Engineer: The target is UPF0235 protein CMJ48_09135, from a Planctomycetaceae bacterium: MLNLEATQAGAVLPVRAQPKARKNGVTGTHDGRLRVAVTQAPEKGKANAAIVKLLAKQLKLKASQVSLVAGETSPRKKFLIEGVSLEAVRKRVEELLS

The starting design is a 75-residue minibinder: GLYAIMYYDFQEANGRDNPPKTPEEMEFVRQFFQRFMRQARRQGLNRQQIQQAMRRDARRLAREFRRFQRRQRRQ

Folding the sequences together gives this model.
């Protein structure tokens, strides 16, 4: 379902972003991507920064552990997660969505 | 951090099936990132500018890394 990817730099979390949403939240999975809604507009990296903060909070990580690595101007984004294993990321996402 | 993002960009450009394996290969990549960061600081680049510049430089690093690998194997 969620297409997490292990790399030597960390675990890569694919996201489908929904900016300008009514509420912040992790809302499910779609096409192997985690659906993430934030209230911020997409311009000037505002939505991207908000997604980093939301993912860090929801996955119990420091913000410094979460970095955007692809899809800066696309709803299809990839975030690099450092300091935890792919399996730890998968477990935490599953707990969020349960 | 910035180094993990830069390594990710290098990994994508170089191919995930060819990571640095020997201490010499790891040091080659590390020294490239150190020189890149010194130049970025000298130019006063912000974080976004550093990420953009590294995406452009990752292909060059990958080419130089593969050339370095070939030199090591021929000796």
């Amino acid at each position: 379902m969620l297409n997490l990817e292990a790399t030597q730099a960390g675990a890569v979390l694919p996201v489908r972003a929904q900016p300008k949403a009514r509420k912040n939240g992790v809302t499910g999975t779609h096409d192997g991507r985690l659906r993430v809604a934030v209230t911020q507009a997409p311009e000037k990296g505002k939505a991207n920064a908000a997604i980093v903060k939301l993912l860090a909070k929801q996955l119990k990580l420091k913000a410094s552990q979460v970095s955007l690595v692809a899809g800066e101007t696309s709803p299809r984004k990839k975030f690099l997660i450092e300091g935890v294993s792919l399996e730890a990321v998968r477990k935490r996402v599953e707990e969020l969505l349960s | 951090g910035l180094y993990a993002i830069m390594y990710y960009d290098f990994q994508e450009a170089n191919g995930r099936d060819n990571p640095p394996k020997t201490p010499e290969e790891m040091e080659f990549v590390r020294q490239f990132f150190q020189r890149f960061m010194r130049q970025a600081r000298r130019q006063g680049l912000n974080r976004q500018q550093i990420q953009q510049a590294m995406r452009r430089d990752a292909r060059r690093l990958a080419r130089e890394f593969r050339r370095f690998q070939r030199r090591q194997r021929r000796q």

Where do they meet?

Analyst: The binder's first helix lies across the target's strands and adjoining loops. Binder A4, I5 and Y8 rest against target E82, S67 and V69, respectively, and binder Y7, Q11 and P19 gather around target Q8. Binder R16 and R55 form salt bridges with target E5 and E72. Every structure and binding outcome here is computed, not measured. Each mutant is compared with the template, the best design so far.

Engineer: Does Q11L/Q52R improve, impair or maintain binding?

Analyst: It likely maintains predicted binding, so the template stays. In the binder's first helix, Q11 lies against target T7 and hydrogen-bonds to the target's Q8 backbone. Leucine cannot make that bond and only grazes the area, apparently at little cost. Binder position 52, in the third helix, has no lasting contact either way.

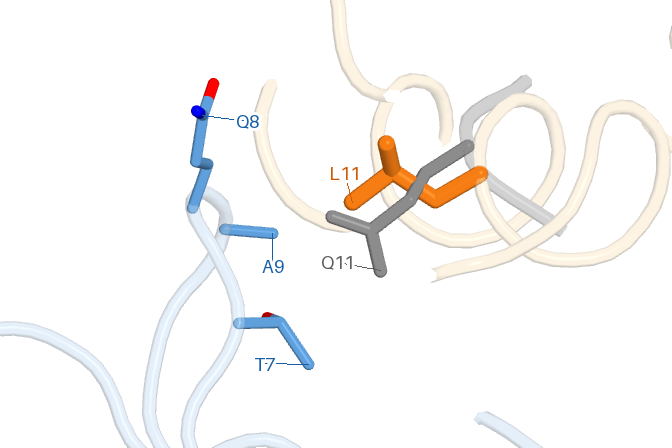
Q11L beside target T7, Q8 and A9, with the old side chain gray, the new one orange and target residues blue. Dashes in these pictures mark polar contacts in a single prediction; a bond that most other predictions lack is treated as absent in the text.

Engineer: Is R16N/R55K an improvement over the template?

Analyst: No, it's a predicted step backward, with no reliable placement on the target. Both binder arginines form salt bridges in the template. Asparagine in the loop is shorter and uncharged, while lysine in the third helix keeps the charge with less reach. Either could be responsible.

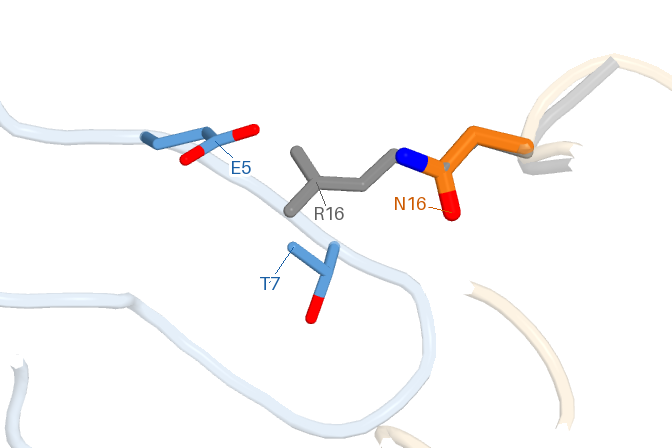
R16N near target E5 and T7, with the mutant laid onto the template's pose.

Engineer: I'm worried R16Y/R47K might wreck binding. Should I be?

Analyst: Yes, binding is predicted to worsen, and the pose is again uncertain. Binder R47, in the third helix, only brushes target S67, so I suspect the loss of binder R16 more. Tyrosine offers target E5 no positive charge.

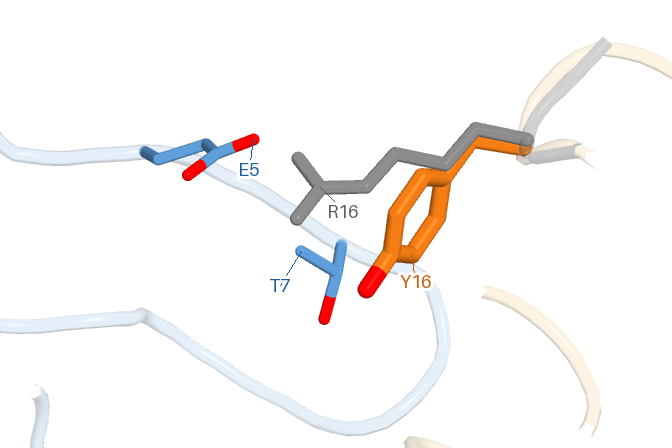
R16Y near target E5 and T7, with the mutant superimposed on the template's pose.

Engineer: Is D9Y/P19N something I'd regret ordering?

Analyst: No, it improves predicted binding and becomes the template. Binder D9, in the first helix, has no steady contact, whereas tyrosine lies against target V69 and hydrogen-bonds to its backbone. A ring with a hydroxyl suits a strand offering both a nonpolar side chain and a polar backbone. In the binder's loop, N19 sits against target Q8 as proline does. The tyrosine is the more visible gain, but the edits come together.

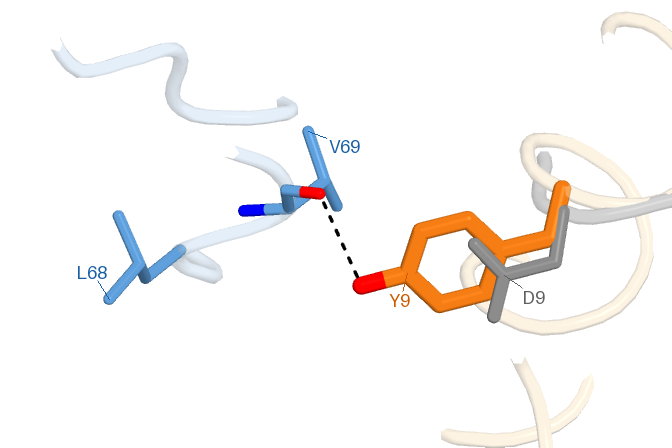
D9Y beside target L68 and V69.

Engineer: Would Y7A/Y9H outcompete the template?

Analyst: Plausibly not; the predictions look evenly matched, and the template stays. Binder position 7, in the first helix, loses its hydrogen bond to target Q8, and binder H9 only skims target V69. Binder Q11 regains its bond to the target's Q8 backbone, though binder E12 nears the like-charged target E5. Gains and losses may cancel, but evidently this mutant can manage without both tyrosines.

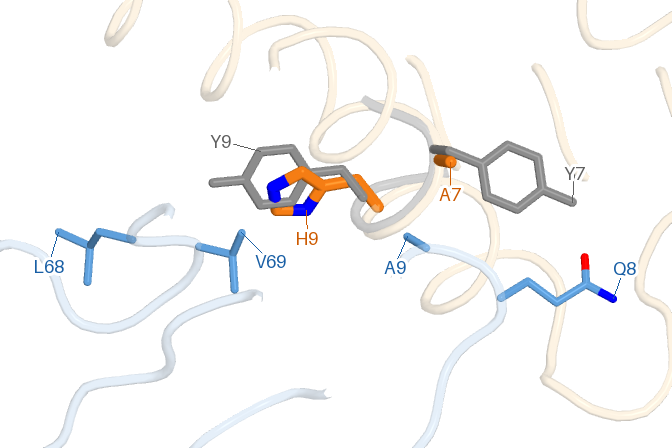
Y7A and Y9H with target Q8, A9, L68 and V69.

Engineer: What's your estimate for Y9L alone?

Analyst: It likely impairs binding, and the prediction settles on no dependable pose. Leucine has neither the ring that binder Y9 lays against target V69 nor the hydroxyl that reaches its backbone. Being hydrophobic seems insufficient here.

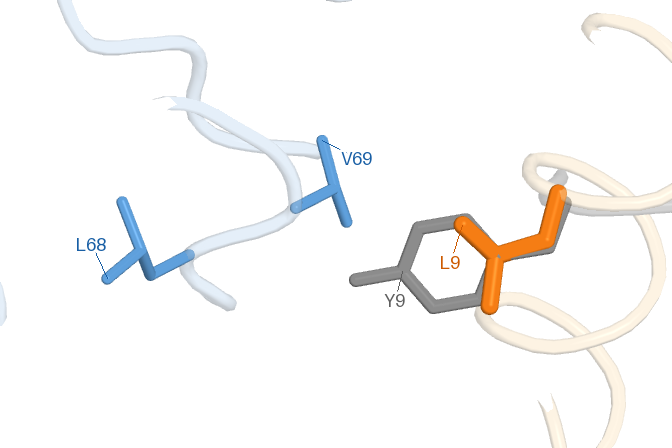
Y9L next to target L68 and V69.

Engineer: Does Y8A/Q11L improve on the template?

Analyst: No, it's a large step backward in predicted binding, with no trustworthy pose. Binder Y8 covers target V12 and V69, and alanine is too small to cover that nonpolar patch. Binder Q11 makes only glancing contact, and leucine was tolerated there earlier, so Y8A is the likelier cause.

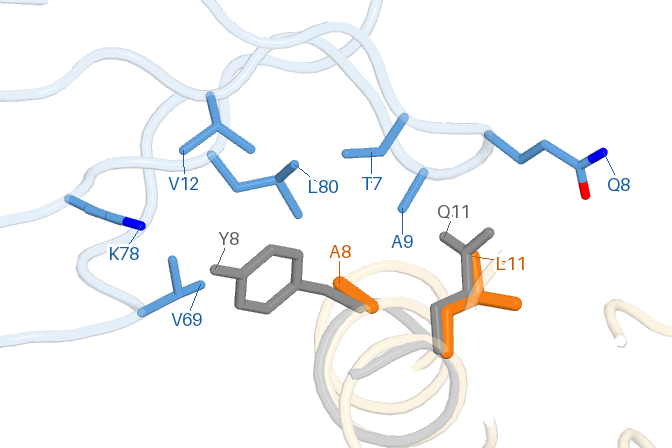
Y8A and Q11L near target T7, Q8, A9, V12, V69 and L80, with the mutant laid onto the template's pose.

Engineer: Should I worry about Y9L/N19L?

Analyst: Yes, binding is predicted to weaken. Binder L9 hardly reaches target V69, and binder L19 loosens the loop's contact with target Q8. Binder Q51 also loses the template's hydrogen bond to the target's L68 backbone, and binder E12 approaches target E5. Since Y9L is unfavorable alone, N19L's share is unclear.

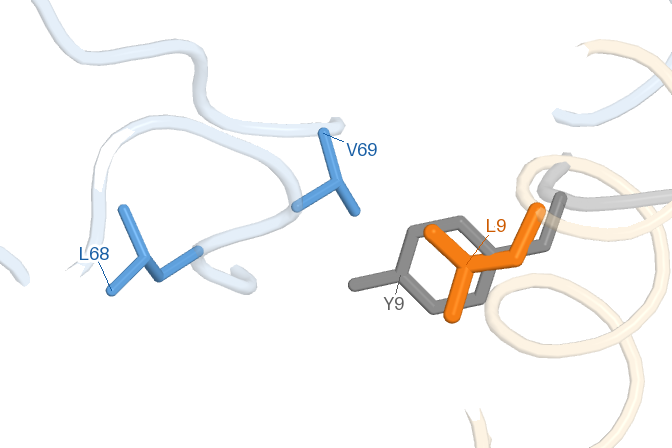
Y9L alongside target L68 and V69.

Engineer: Would I regret ordering A4G?

Analyst: Not really; predicted binding is about unchanged, and the template stays. Binder A4, early in the first helix, rests on target E82. Glycine leaves only faint contact, while binder Y7 settles against target A9. The methyl group appears to contribute little.

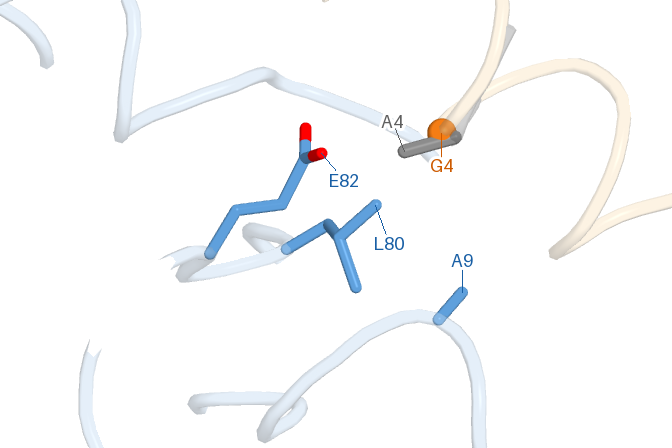
A4G near target A9, L80 and E82.

Engineer: Would Y8M/Q11H beat the template for the target?

Analyst: No, it is predicted to lose by a wide margin, without a reliable pose. Methionine is hydrophobic but flexible, and may be a poor substitute for binder Y8's broad ring over target V12 and V69. Histidine replaces the lightly engaged binder Q11, and its effect can't be separated.

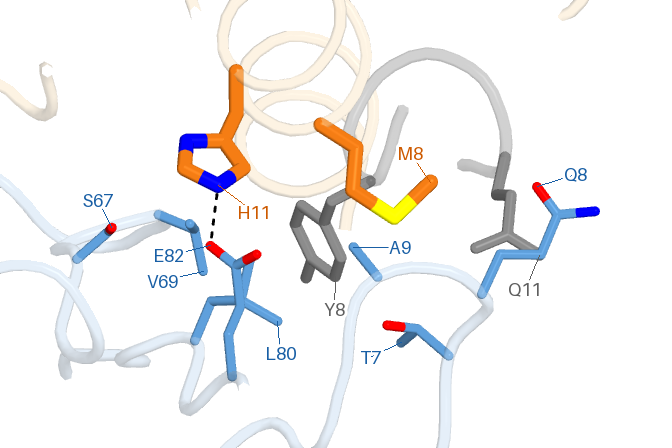
Y8M and Q11H among target T7, Q8, A9, S67, V69, L80 and E82.

Engineer: How would you call Y8V/Q51F?

Analyst: It likely impairs binding severely, and the predicted placement is uncertain. Valine is much shorter than binder Y8 and less suited to a helix. Phenylalanine cannot keep the bond from binder Q51, in the third helix, to the target's L68 backbone. Alanine, methionine and valine at binder position 8 all accompany large losses, implicating the tyrosine, though each comes with another edit.

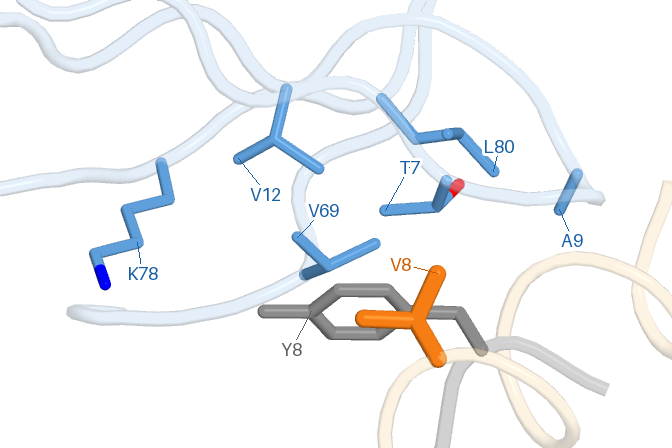
Y8V near target T7, A9, V12, V69, K78 and L80.

Engineer: Is I5R/R16Q an improvement?

Analyst: No, it's a step backward in the prediction. Binder R5 keeps isoleucine's contact with target S67 and adds target V69, but binder Q51 loses its bond to target L68. Binder Q16 trades the salt bridge with target E5 for a neutral hydrogen bond. That fits a preference for positive charge at binder position 16, without isolating it.

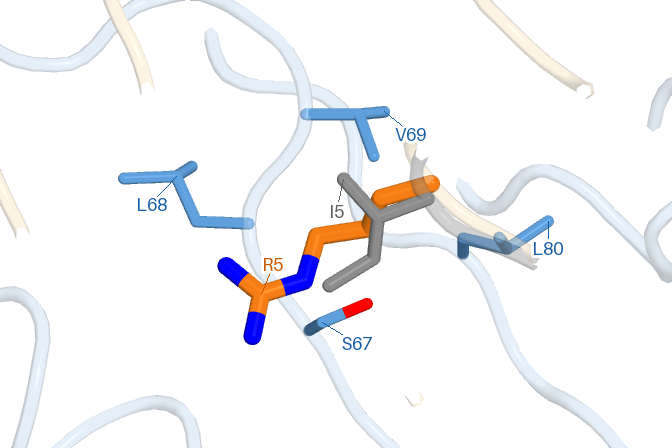
I5R beside target S67, L68, V69 and L80.

Engineer: Might Y9L/R55Q damage binding?

Analyst: Yes, it is expected to worsen. Leucine again gives up binder Y9's hydrogen bond and close fit at target V69. In this template, binder R55 merely skims target V69 and A70, and glutamine does little more. Y9L could account for the decline by itself.

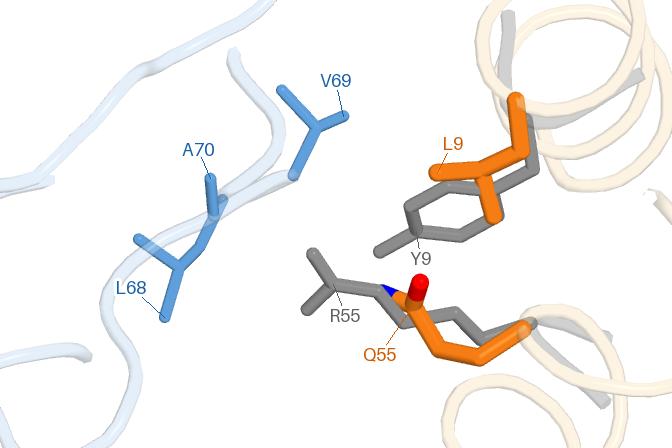
Y9L and R55Q near target L68, V69 and A70.

Engineer: Would I regret ordering Q11L/Q52R on the current template?

Analyst: No, it improves predicted binding and is carried forward. Binder Q11 is only loosely engaged here, while leucine fits against target Q8. Binder Y7 adds contact with target A9, and binder Y8 with target L80. Binder R52 still has no steady partner, though an indirect effect is possible. This pair was neutral on the starting design, perhaps because glutamine then had a hydrogen bond to lose.

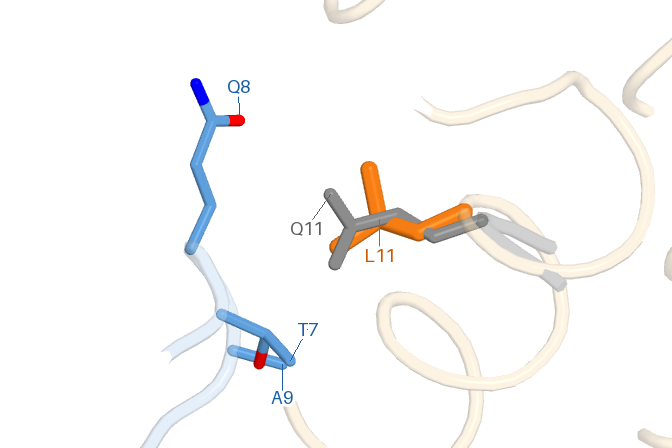
Q11L against target T7, Q8 and A9.

Engineer: Would I5M/Q51F outcompete the template?

Analyst: No, it would plausibly lose in predicted binding. Binder I5 now spans target S67 and V69, and methionine keeps only S67. Binder F51 gives up the bond to the target's L68 backbone and finds no lasting contact. Both edits take something away from the same target strand.

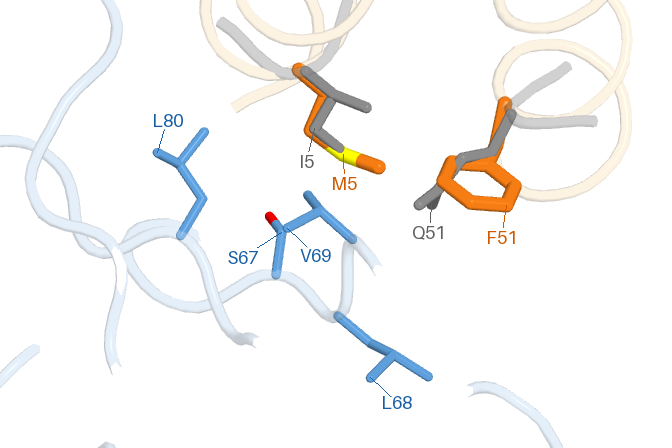
I5M beside target S67, L68, V69 and L80.

Engineer: Does Y7L improve, impair or maintain binding?

Analyst: It likely improves it, by a large predicted margin, and becomes the template. Binder Y7 hydrogen-bonds to target Q8 and lies against target Q8 and A9. Leucine keeps only the A9 contact. In the binder's loop, N19 stops packing against target Q8, while P20 gains a backbone hydrogen bond to it. I infer that the smaller side chain lets that glutamine pair with the loop instead.

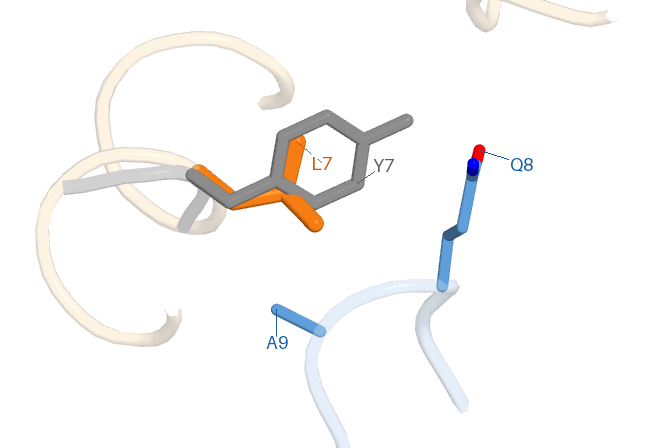
Y7L next to target Q8 and A9.

Engineer: Is M26F an improvement over that?

Analyst: No, it's predicted to be on par, and isn't kept. Binder position 26, in the second helix, only brushes target Q8 with either side chain. Binder L7 and N19 gain contact with target Q8, while binder I5 loses target V69, shifts that may offset each other.

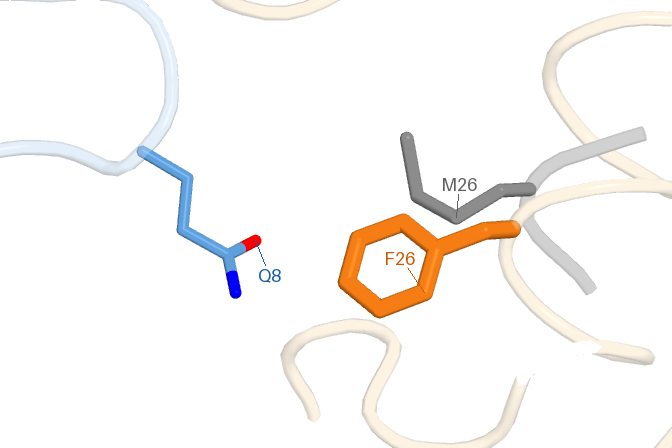
M26F near target Q8.

Engineer: Should I be worried about A4E/L11Y?

Analyst: Yes, binding is predicted to worsen sharply. Binder E4 puts a negative charge beside target E82. Binder Y11 adds a hydrogen bond to target Q8 and contact with target A9, but binder L7 loses target A9, binder Y8 loses target L80, and binder P20's bond to target Q8 disappears. Repulsion and crowding are both plausible causes.

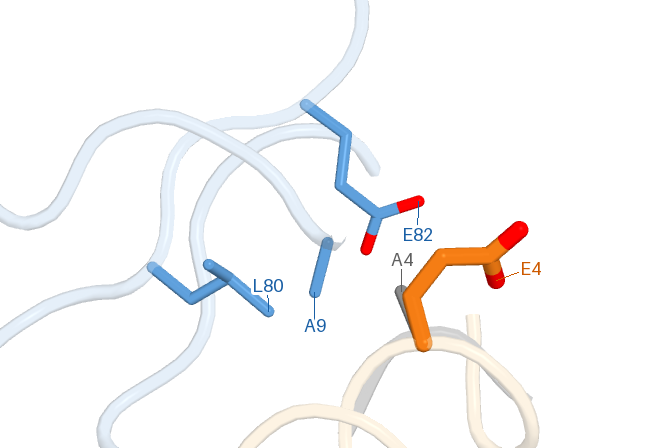
A4E near target A9, L80 and E82.

Engineer: Which design comes out best?

Analyst: The one carrying Y7L/D9Y/Q11L/P19N/Q52R, with a confidently modelled interface and far better predicted binding than the start: GLYAIMLYYFLEANGRDNNPKTPEEMEFVRQFFQRFMRQARRQGLNRQQIQRAMRRDARRLAREFRRFQRRQRRQ

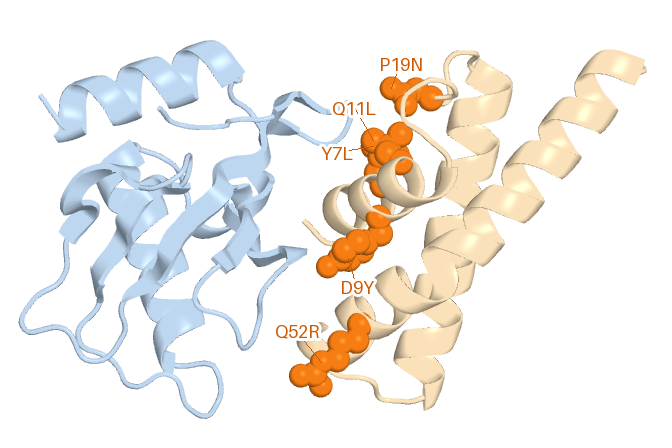
The final complex, with the target pale blue, the binder pale orange and side chains that differ from the start as orange spheres.

Engineer: So what does this target want from a binder?

Analyst: The predictions favor a first helix with Y8 covering target V12, V69 and L80, I5 spanning target S67 and V69, and Y9 bonding to the target's V69 backbone. Beside the target's Q8 and A9, they favor leucines at binder positions 7 and 11, with the binder's loop hydrogen-bonding to Q8 through N19 and the P20 backbone. Binder R16 supplies positive charge for target E5, and binder Q51 a polar group for the target's L68 backbone. Binder position 4 does well small and uncharged, next to target E82.

The clearest warning is against leucine at binder position 9. On evidence from paired edits, the predictions also disfavor replacing binder Y8, removing the charge at 16, phenylalanine at 51, and an acid at 4 combined with a bulky ring at 11.